# Shaping a nanobody against a DNA repair methyltransferase

A lone tryptophan stands out among the helices and glycine-rich loops of this binding site. It belongs to the target, methylated-DNA--protein-cysteine methyltransferase from unclassified candidate division Zixibacteria. All structures and outcomes here are computed predictions, untested by experiment.

Target sequence: MKKIYYTAMDTELGKIYLAGSDKGLKKLALHSREWHKFVEKVGKENRAKLVLEEGQLKNILKKLKNYLAGEKVEFKEKLDWEGFTPFQKKVWAQMLKIPYGQTRNYKWLAEKIKIKSPRAVGQACGSNPLPIVVPCHRVIASDGSLGGFGGGLGLKAKLLNLEGK

Starting nanobody: QVQLVESGGGLVQAGGSLRLSCAASGATLSGFIVTWFRQAPGKEREFVAAVSLIDGSTTYLPSVKGRFTISRDNAKNTVYLQMSSLKPEDTAVYYCGGTRLPRGATGTIKAYWGQGTQVTVSS

Folding the sequences together gives this model.
Amino acid sequence: MKKIYYTAMDTELGKIYLAGSDKGLKKLALHSREWHKFVEKVGKENRAKLVLEEGQLKNILKKLKNYLAGEKVEFKEKLDWEGFTPFQKKVWAQMLKIPYGQTRNYKWLAEKIKIKSPRAVGQACGSNPLPIVVPCHRVIASDGSLGGFGGGLGLKAKLLNLEGK
Amino acid sequence: QVQLVESGGGLVQAGGSLRLSCAASGATLSGFIVTWFRQAPGKEREFVAAVSLIDGSTTYLPSVKGRFTISRDNAKNTVYLQMSSLKPEDTAVYYCGGTRLPRGATGTIKAYWGQGTQVTVSS
């Protein structure tokens, strides 16, 4: 039986939900709608169980709180990407290389993973299960505009402003 | 040196209106994302509204959507936050933030802040 630990935290971004397994962080939901979809998906797995357990997630919660307060934080936690496509994982792994306070455009990301379609890369960025920790907010359009973000453009703007020097 | 200066705050009765200004010097805002935040006593700083001066897109905190409008005057290098139907819970110091995102493949985010302007909404 696979246990998935979860907790919620009230933040300036609203209530956020965090889940992990023995393999690592699995989901960060910025909205209750996304959290409910994740809960439903776990409920369809015959050998998976959600367990309310803050203790397993205490350190990452502290890091998230410090990050939102404006501290430069490096998220080095193990990540559990079970069930995602190799293409999604390749995109997200490349995003993890984008330093705090910097941006890359979708074309750069596509070139680094040797794909000709920035649009396909953008779709994978939007499916990121761990926003903030896997920094999809640091990927922007080539003209300097925001592009997309699963948590809404206001949140993307806030995260980028928070990281600016 | 880019500087942002907020103005237009004050005391207003519930239901009233104010227009906040974020005037920029040292650079044009045309390549910026301009964001309004607010901070009430004892609370964390909260996103209110943003406009991209690259593509004109806007976004608003849900509780202010329909009551607040962000706009610009390019000739004055100024972004405005028109606030109407004000409520006591809108009482806060309002800050203007400017973010210049790099054009091209890579780059460093540049961010700038104003000093804030007080908005007090009495019942």
């Amino acid at each position: 039986m696979k246990k998935i630990y979860y907790t919620a935290m009230d933040t300036e971004l609203g209530k956020i939900y965090l889940a992990g397994s023995d393999k690592g962080l699995k989901k960060l939901a910025l909205h209750s709608r996304e959290w409910h979809k994740f809960v439903e998906k776990v409920g369809k797995e015959n050998r998976a169980k959600l367990v309310l357990e803050e203790g397993q997630l205490k350190n990452i919660l502290k890091k998230l709180k410090n990050y939102l307060a404006g501290e430069k934080v490096e998220f080095k936690e193990k990540l559990d990407w079970e069930g995602f496509t190799p293409f999604q994982k390749k995109v997200w792994a490349q995003m993890l290389k984008i330093p705090y306070g910097q941006t890359r455009n979708y074309k750069w990301l596509a070139e680094k993973i040797k794909i000709k379609s920035p649009r396909a890369v953008g779709q994978a960025c939007g499916s990121n299960p761990l926003p903030i920790v896997v920094p999809c907010h640091r990927v922007i359009a080539s003209d300097g505009s925001l592009g997309g973000f699963g948590g809404g453009l206001g949140l993307k703007a806030k995260l980028l402003n928070l990281e600016g020097k | 040196q880019v500087q942002l200066v907020e103005s237009g705050g004050g005391l207003v009765q519930a239901g009233g209106s104010l227009r906040l200004s974020c005037a920029a010097s040292g650079a044009t805002l045309s390549g910026f994302i301009v964001t309004w935040f607010r901070q009430a006593p004892g609370k964390e700083r909260e996103f209110v509204a943003a406009v991209s001066l690259i593509d004109g897109s806007t976004t608003y905190l849900p509780s202010v959507k329909g009551r607040f409008t962000i706009s610009r005057d390019n000739a004055k290098n100024t972004v405005y936050l028109q606030m109407s139907s004000l409520k006591p819970e809108d009482t806060a110091v309002y800050y203007c933030g400017g973010t210049r995102l790099p054009r091209g493949a890579t780059g460093t985010i540049k961010a700038y802040w104003g000093q804030g302007t007080q908005v007090t909404v009495s019942s």

Numbering runs sequentially along each chain, without an antibody scheme. Every mutation is in the binder, and each variant is built on and compared with the best design so far.

## p.Thr99Ser and p.Leu101Gln

In CDR3, Thr99 rests against target Leu160 and hydrogen-bonds to target Asn161, while Leu101 meets target Ile140. What happens with serine and glutamine in their places?

The variant is predicted to bind far more weakly. No reliable pose emerges. Both mutations reduce nonpolar surface, a plausible cause, but their effects cannot be separated.

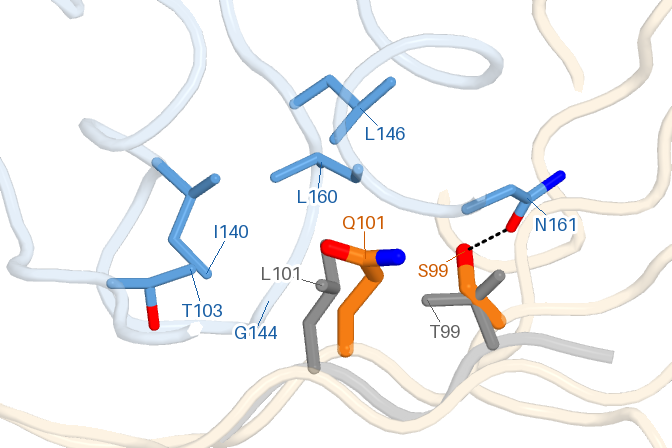
p.Thr99Ser and p.Leu101Gln near target Ile140, Leu160 and Asn161, with old side chains gray, new ones orange and target residues blue. Dashes in these pictures mark polar contacts in a single prediction; the text counts only contacts that most of the models share.

## p.Arg103Trp and p.Ala111Met

CDR3's Arg103 has no lasting contact, while Ala111 touches target Asn161 and Gly164 and shares a backbone hydrogen bond with target Lys165. How do large nonpolar replacements fare?

They are expected to hurt. Trp103 finds no partner, Met111 loses the backbone bond, and binder Trp113 stops packing against target Asn161. Methionine may crowd this corner, though it is not tested alone.

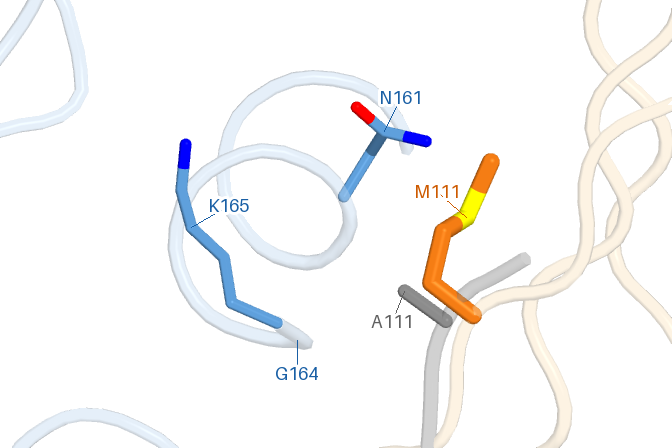
p.Ala111Met beside target Asn161, Gly164 and Lys165.

## p.Gly107Thr

Gly107 in CDR3 pairs its backbone with that of target Thr103. What does threonine do here?

Predicted binding weakens. The pairing survives and binder Thr106 gains a hydrogen bond to target Arg104, so the contacts do not explain the loss. The loop may need a shape that glycine adopts more easily.

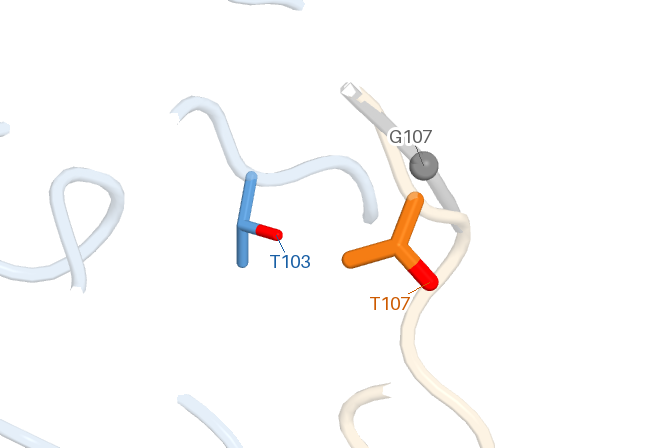
p.Gly107Thr beside target Thr103.

## p.Ile33Leu, p.Ser52Asp and p.Ile54Ser

Ile33 in CDR1 touches target Leu146. In CDR2, Ser52 has no regular partner and Ile54 lies against target Gly144. What follows from changing all three?

The combination is expected to hurt. Leu33 adds target Ala157 and Asp52 hydrogen-bonds to the backbone of target Leu146, but Ser54 only grazes target Ser145. Losing isoleucine's cover over the target glycine may outweigh the gains, although no mutation is isolated here.

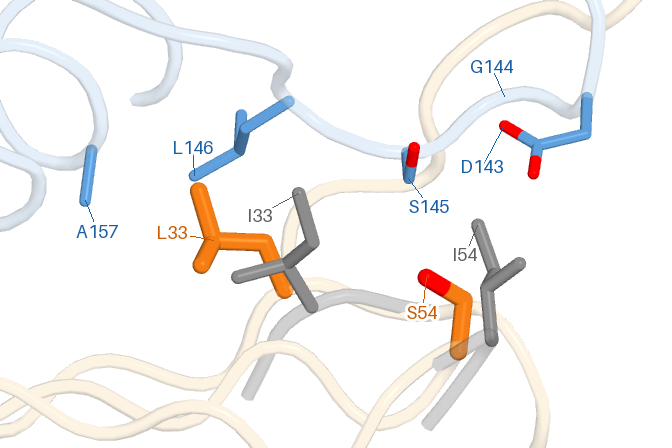
p.Ile33Leu and p.Ile54Ser near target Gly144, Ser145, Leu146 and Ala157.

## p.Ala105Gly

Ala105 in CDR3 sits against target Asn105. What comes of removing its methyl group?

This variant is predicted to bind more tightly and becomes the best design so far. The backbone of Gly105 hydrogen-bonds to target Thr103 and to the backbones of target Arg104 and Asn105. Glycine's small size and flexibility probably let the chains settle closer together.

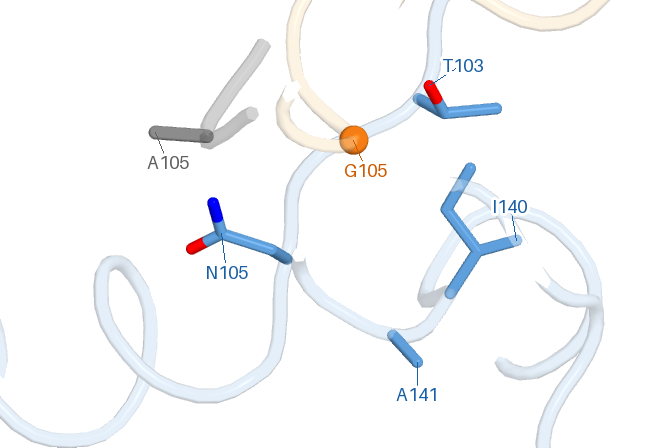
p.Ala105Gly near target Thr103 and Asn105, with the old binder laid onto the new pose.

## p.Thr106Ile and p.Ile109Val

In CDR3, Thr106 touches target Arg104 and hydrogen-bonds to the backbone of target Asn105. Ile109 pairs its backbone with target Gly101 and contacts target Gly101 through Thr103, Leu160 and Gly164. How does enlarging one and trimming the other work out?

The pair is expected to help, and both are kept. Ile106 gives up the hydrogen bond but lies against target Arg104, Asn105 and Trp108, the site's tryptophan. Val109 retains its backbone pairing with less packing. Nonpolar contact with the tryptophan is an appealing explanation, but either mutation could be responsible.

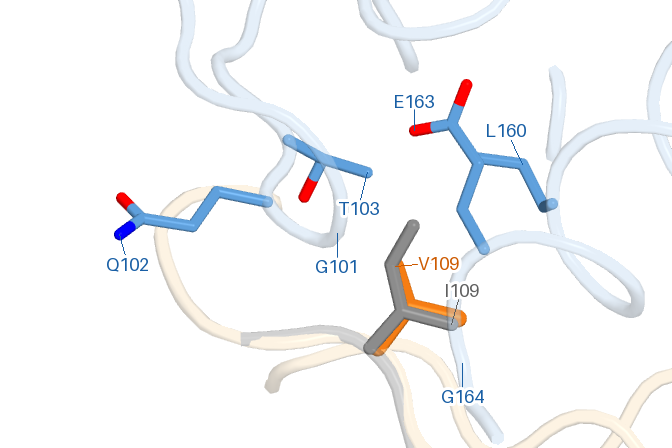
p.Ile109Val among target Gly101, Gln102, Thr103, Leu160 and Gly164.

## p.Val109Tyr

Val109 pairs with the backbone of target Gly101 and also touches target Leu160 and Gly164. What difference does an aromatic ring make?

Weaker binding is predicted. Tyr109 reaches target Gln102 and Thr103 and hydrogen-bonds to the backbone of target Leu160, but its own backbone pairing disappears. The ring probably displaces the main chain, at a cost the extra contacts cannot repay.

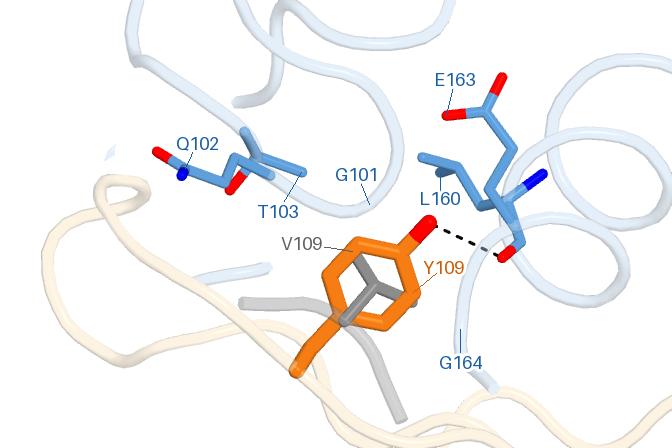
p.Val109Tyr among target Gly101, Gln102, Thr103 and Leu160.

## p.Thr99Glu, p.Gly105Ala and p.Gly107Arg

Thr99 contacts target Leu160 and Asn161, while the two CDR3 glycines make backbone hydrogen bonds along target Thr103 and Arg104. What if all three grow?

This is expected to hurt badly, and the binder can no longer be placed with confidence. A charge beside the target leucine, a stiffer loop, or both could be at fault.

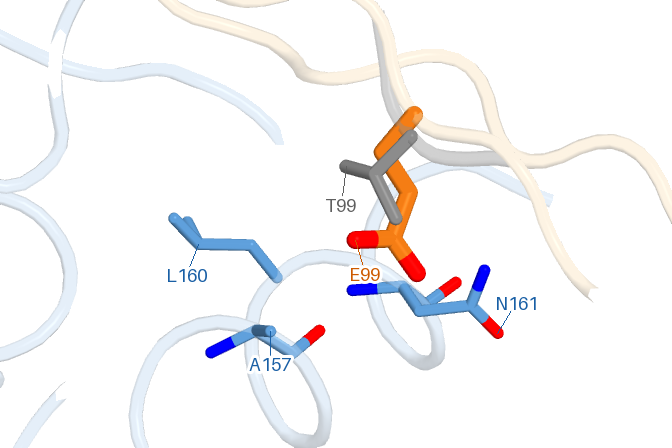
p.Thr99Glu near target Ala157, Leu160 and Asn161, with the variant laid onto the earlier pose.

## p.Pro102Tyr

Pro102 in CDR3 only brushes target Thr103 and Gly144. How does tyrosine compare?

The variant is predicted to bind more weakly. Tyr102 merely skims target Gly144, and other binder residues gain contacts, so the interface offers no clear reason. Proline's rigidity may help hold the loop in shape.

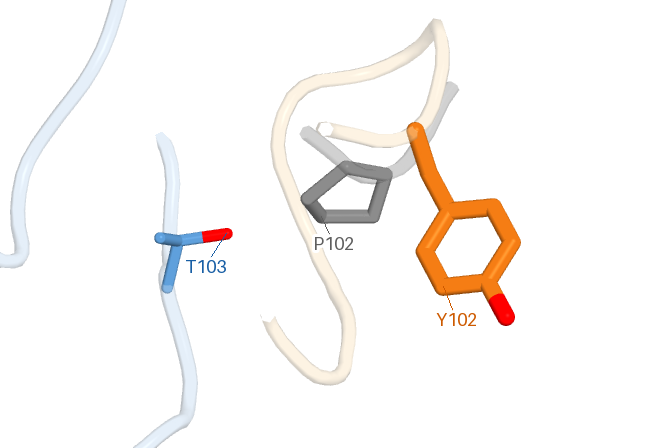
p.Pro102Tyr beside target Thr103.

## p.Ser57Pro, p.Thr58Lys and p.Gly105Asn

Ser57 and Thr58 in CDR2 lightly touch target Leu153, and Gly105 hydrogen-bonds to target Thr103 and Arg104. What do these replacements bring?

Much weaker binding is predicted. Pro57 settles against target Leu153, while Lys58 has no stable contact. Asn105 engages target Asn105 and Trp108 in place of glycine's partners, and CDR2 loses its packing against target Gly144 and Ser145. The binder may have shifted, though no single mutation can be blamed.

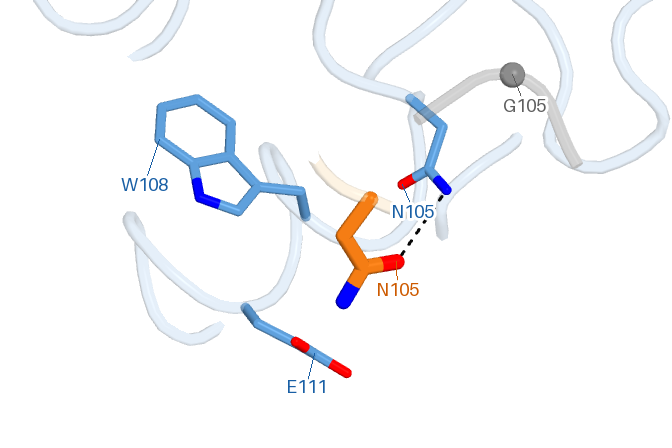
p.Gly105Asn near target Asn105 and Trp108, with the old binder laid onto the new pose.

## p.Leu101Glu

CDR3's Leu101 now lies against target Ile140 and Leu146. What is the effect of glutamate?

It is expected to hurt greatly, leaving no dependable pose. Burying a charge against nonpolar side chains is probably too costly, which also fits the earlier variant carrying polar glutamine here.

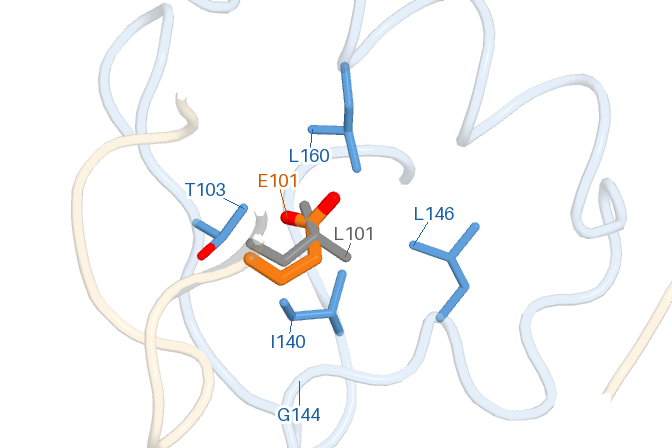
p.Leu101Glu near target Ile140, Leu146 and Leu160.

## p.Gly105Thr, p.Gly107Gln and p.Lys110Gln

The two glycines bond along target Thr103 and Arg104, while Lys110, also in CDR3, just reaches target Gly164. How do uncharged polar side chains do here?

The variant is predicted to bind far more weakly. Its placement is uncertain, so contacts cannot be read, but the result is consistent with a need for glycine in this stretch.

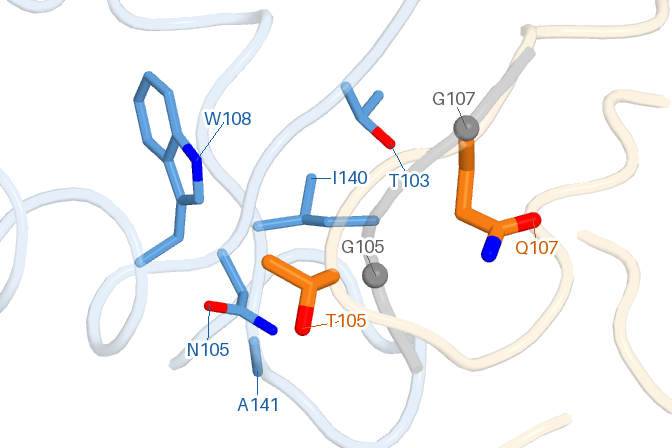
p.Gly105Thr and p.Gly107Gln near target Thr103, Asn105 and Trp108, with the variant laid onto the earlier pose.

## p.Gly105Asn, p.Ile106Arg and p.Tyr112Gln

In CDR3, Gly105 bonds to target Thr103 and Arg104, Ile106 covers target Arg104, Asn105 and Trp108, and Tyr112 grazes target Asn161. Where does this combination lead?

Predicted binding is much weaker, with no convincing pose. Losing glycine may distort the loop, and Arg106 may repel target Arg104, but neither idea is tested separately.

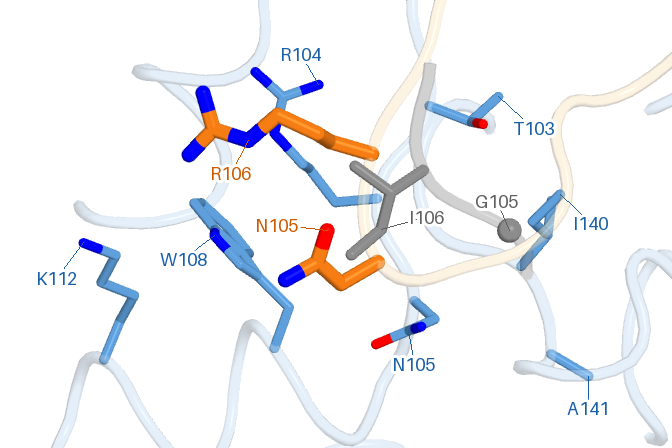
p.Gly105Asn and p.Ile106Arg near target Arg104, Trp108 and Lys112, with the variant laid onto the earlier pose.

## p.Ser52Asn, p.Asp55Val and p.Thr99Leu

In CDR2, Ser52 lacks a consistent contact and Asp55 touches target Ser145. CDR3's Thr99 meets target Leu160 and Asn161, hydrogen-bonding to the latter. What do these three mutations do together?

They are expected to help, and all are carried forward. Asn52 hydrogen-bonds to the backbone of target Gly144, and Val55 touches target Asp143 and Ser145. Leu99 keeps threonine's neighbours without the hydrogen bond, which therefore seems dispensable. Added nonpolar surface and the new bond may both contribute.

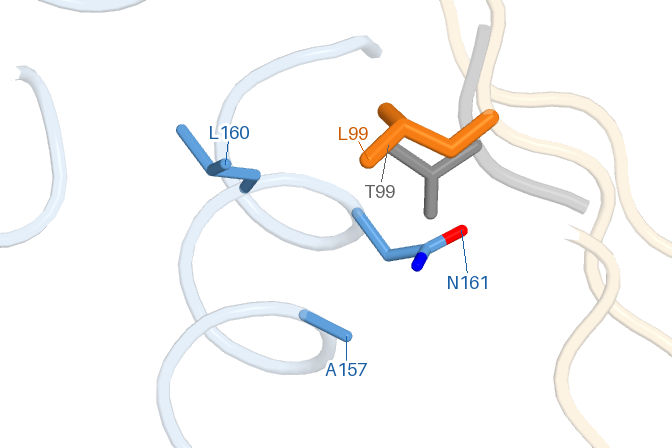
p.Thr99Leu beside target Ala157, Leu160 and Asn161.

## p.Ile33Leu

Ile33 in CDR1 still touches target Leu146. What does leucine do on its own?

It is predicted to bind more tightly and is kept. Leu33 spans target Leu146 and Ala157, although binder Leu101 loses its packing against target Ile140. Branching farther from the backbone probably improves the fit. The earlier variant containing Leu33 therefore likely suffered from its CDR2 mutations, though the background also differs.

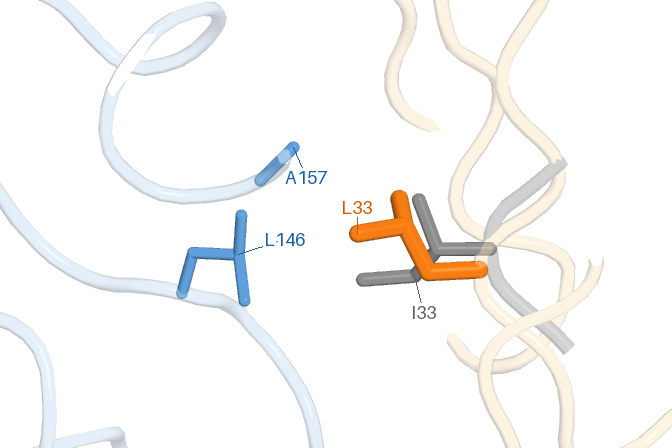
p.Ile33Leu beside target Leu146 and Ala157.

## What this target wants from a binder

The best design overall carries p.Ile33Leu, p.Ser52Asn, p.Asp55Val, p.Thr99Leu, p.Ala105Gly, p.Thr106Ile and p.Ile109Val. It is predicted to bind far more tightly than the start, with a confidently modelled interface.

Its sequence: QVQLVESGGGLVQAGGSLRLSCAASGATLSGFLVTWFRQAPGKEREFVAAVNLIVGSTTYLPSVKGRFTISRDNAKNTVYLQMSSLKPEDTAVYYCGGLRLPRGGIGTVKAYWGQGTQVTVSS

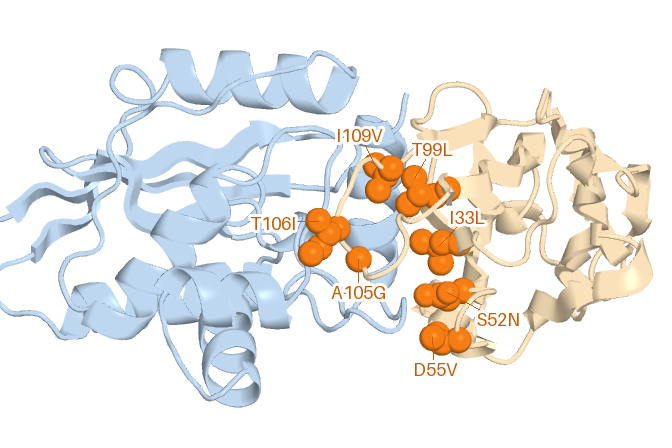
The whole final complex, with the target pale blue, the binder pale orange and side chains that differ from the start as orange spheres.

The predictions favor a CDR3 whose backbone bonds along target Gly101 to Asn105, with glycine at binder positions 105 and 107 and a compact aliphatic residue at 109. They also favor leucine at binder positions 33 and 101, near target Leu146. Support for binder Ile106 against target Trp108, Leu99 against target Leu160, and Asn52 and Val55 along target Asp143 to Ser145 comes only from combined mutations.

The predictions disfavor a negative charge at binder position 101, tyrosine at 102 or 109, and replacing either of those glycines. Less certainly, they favor keeping binder Ile54 and Ala111. Above all, they favor preserving CDR3's backbone pairing over simply adding contacts.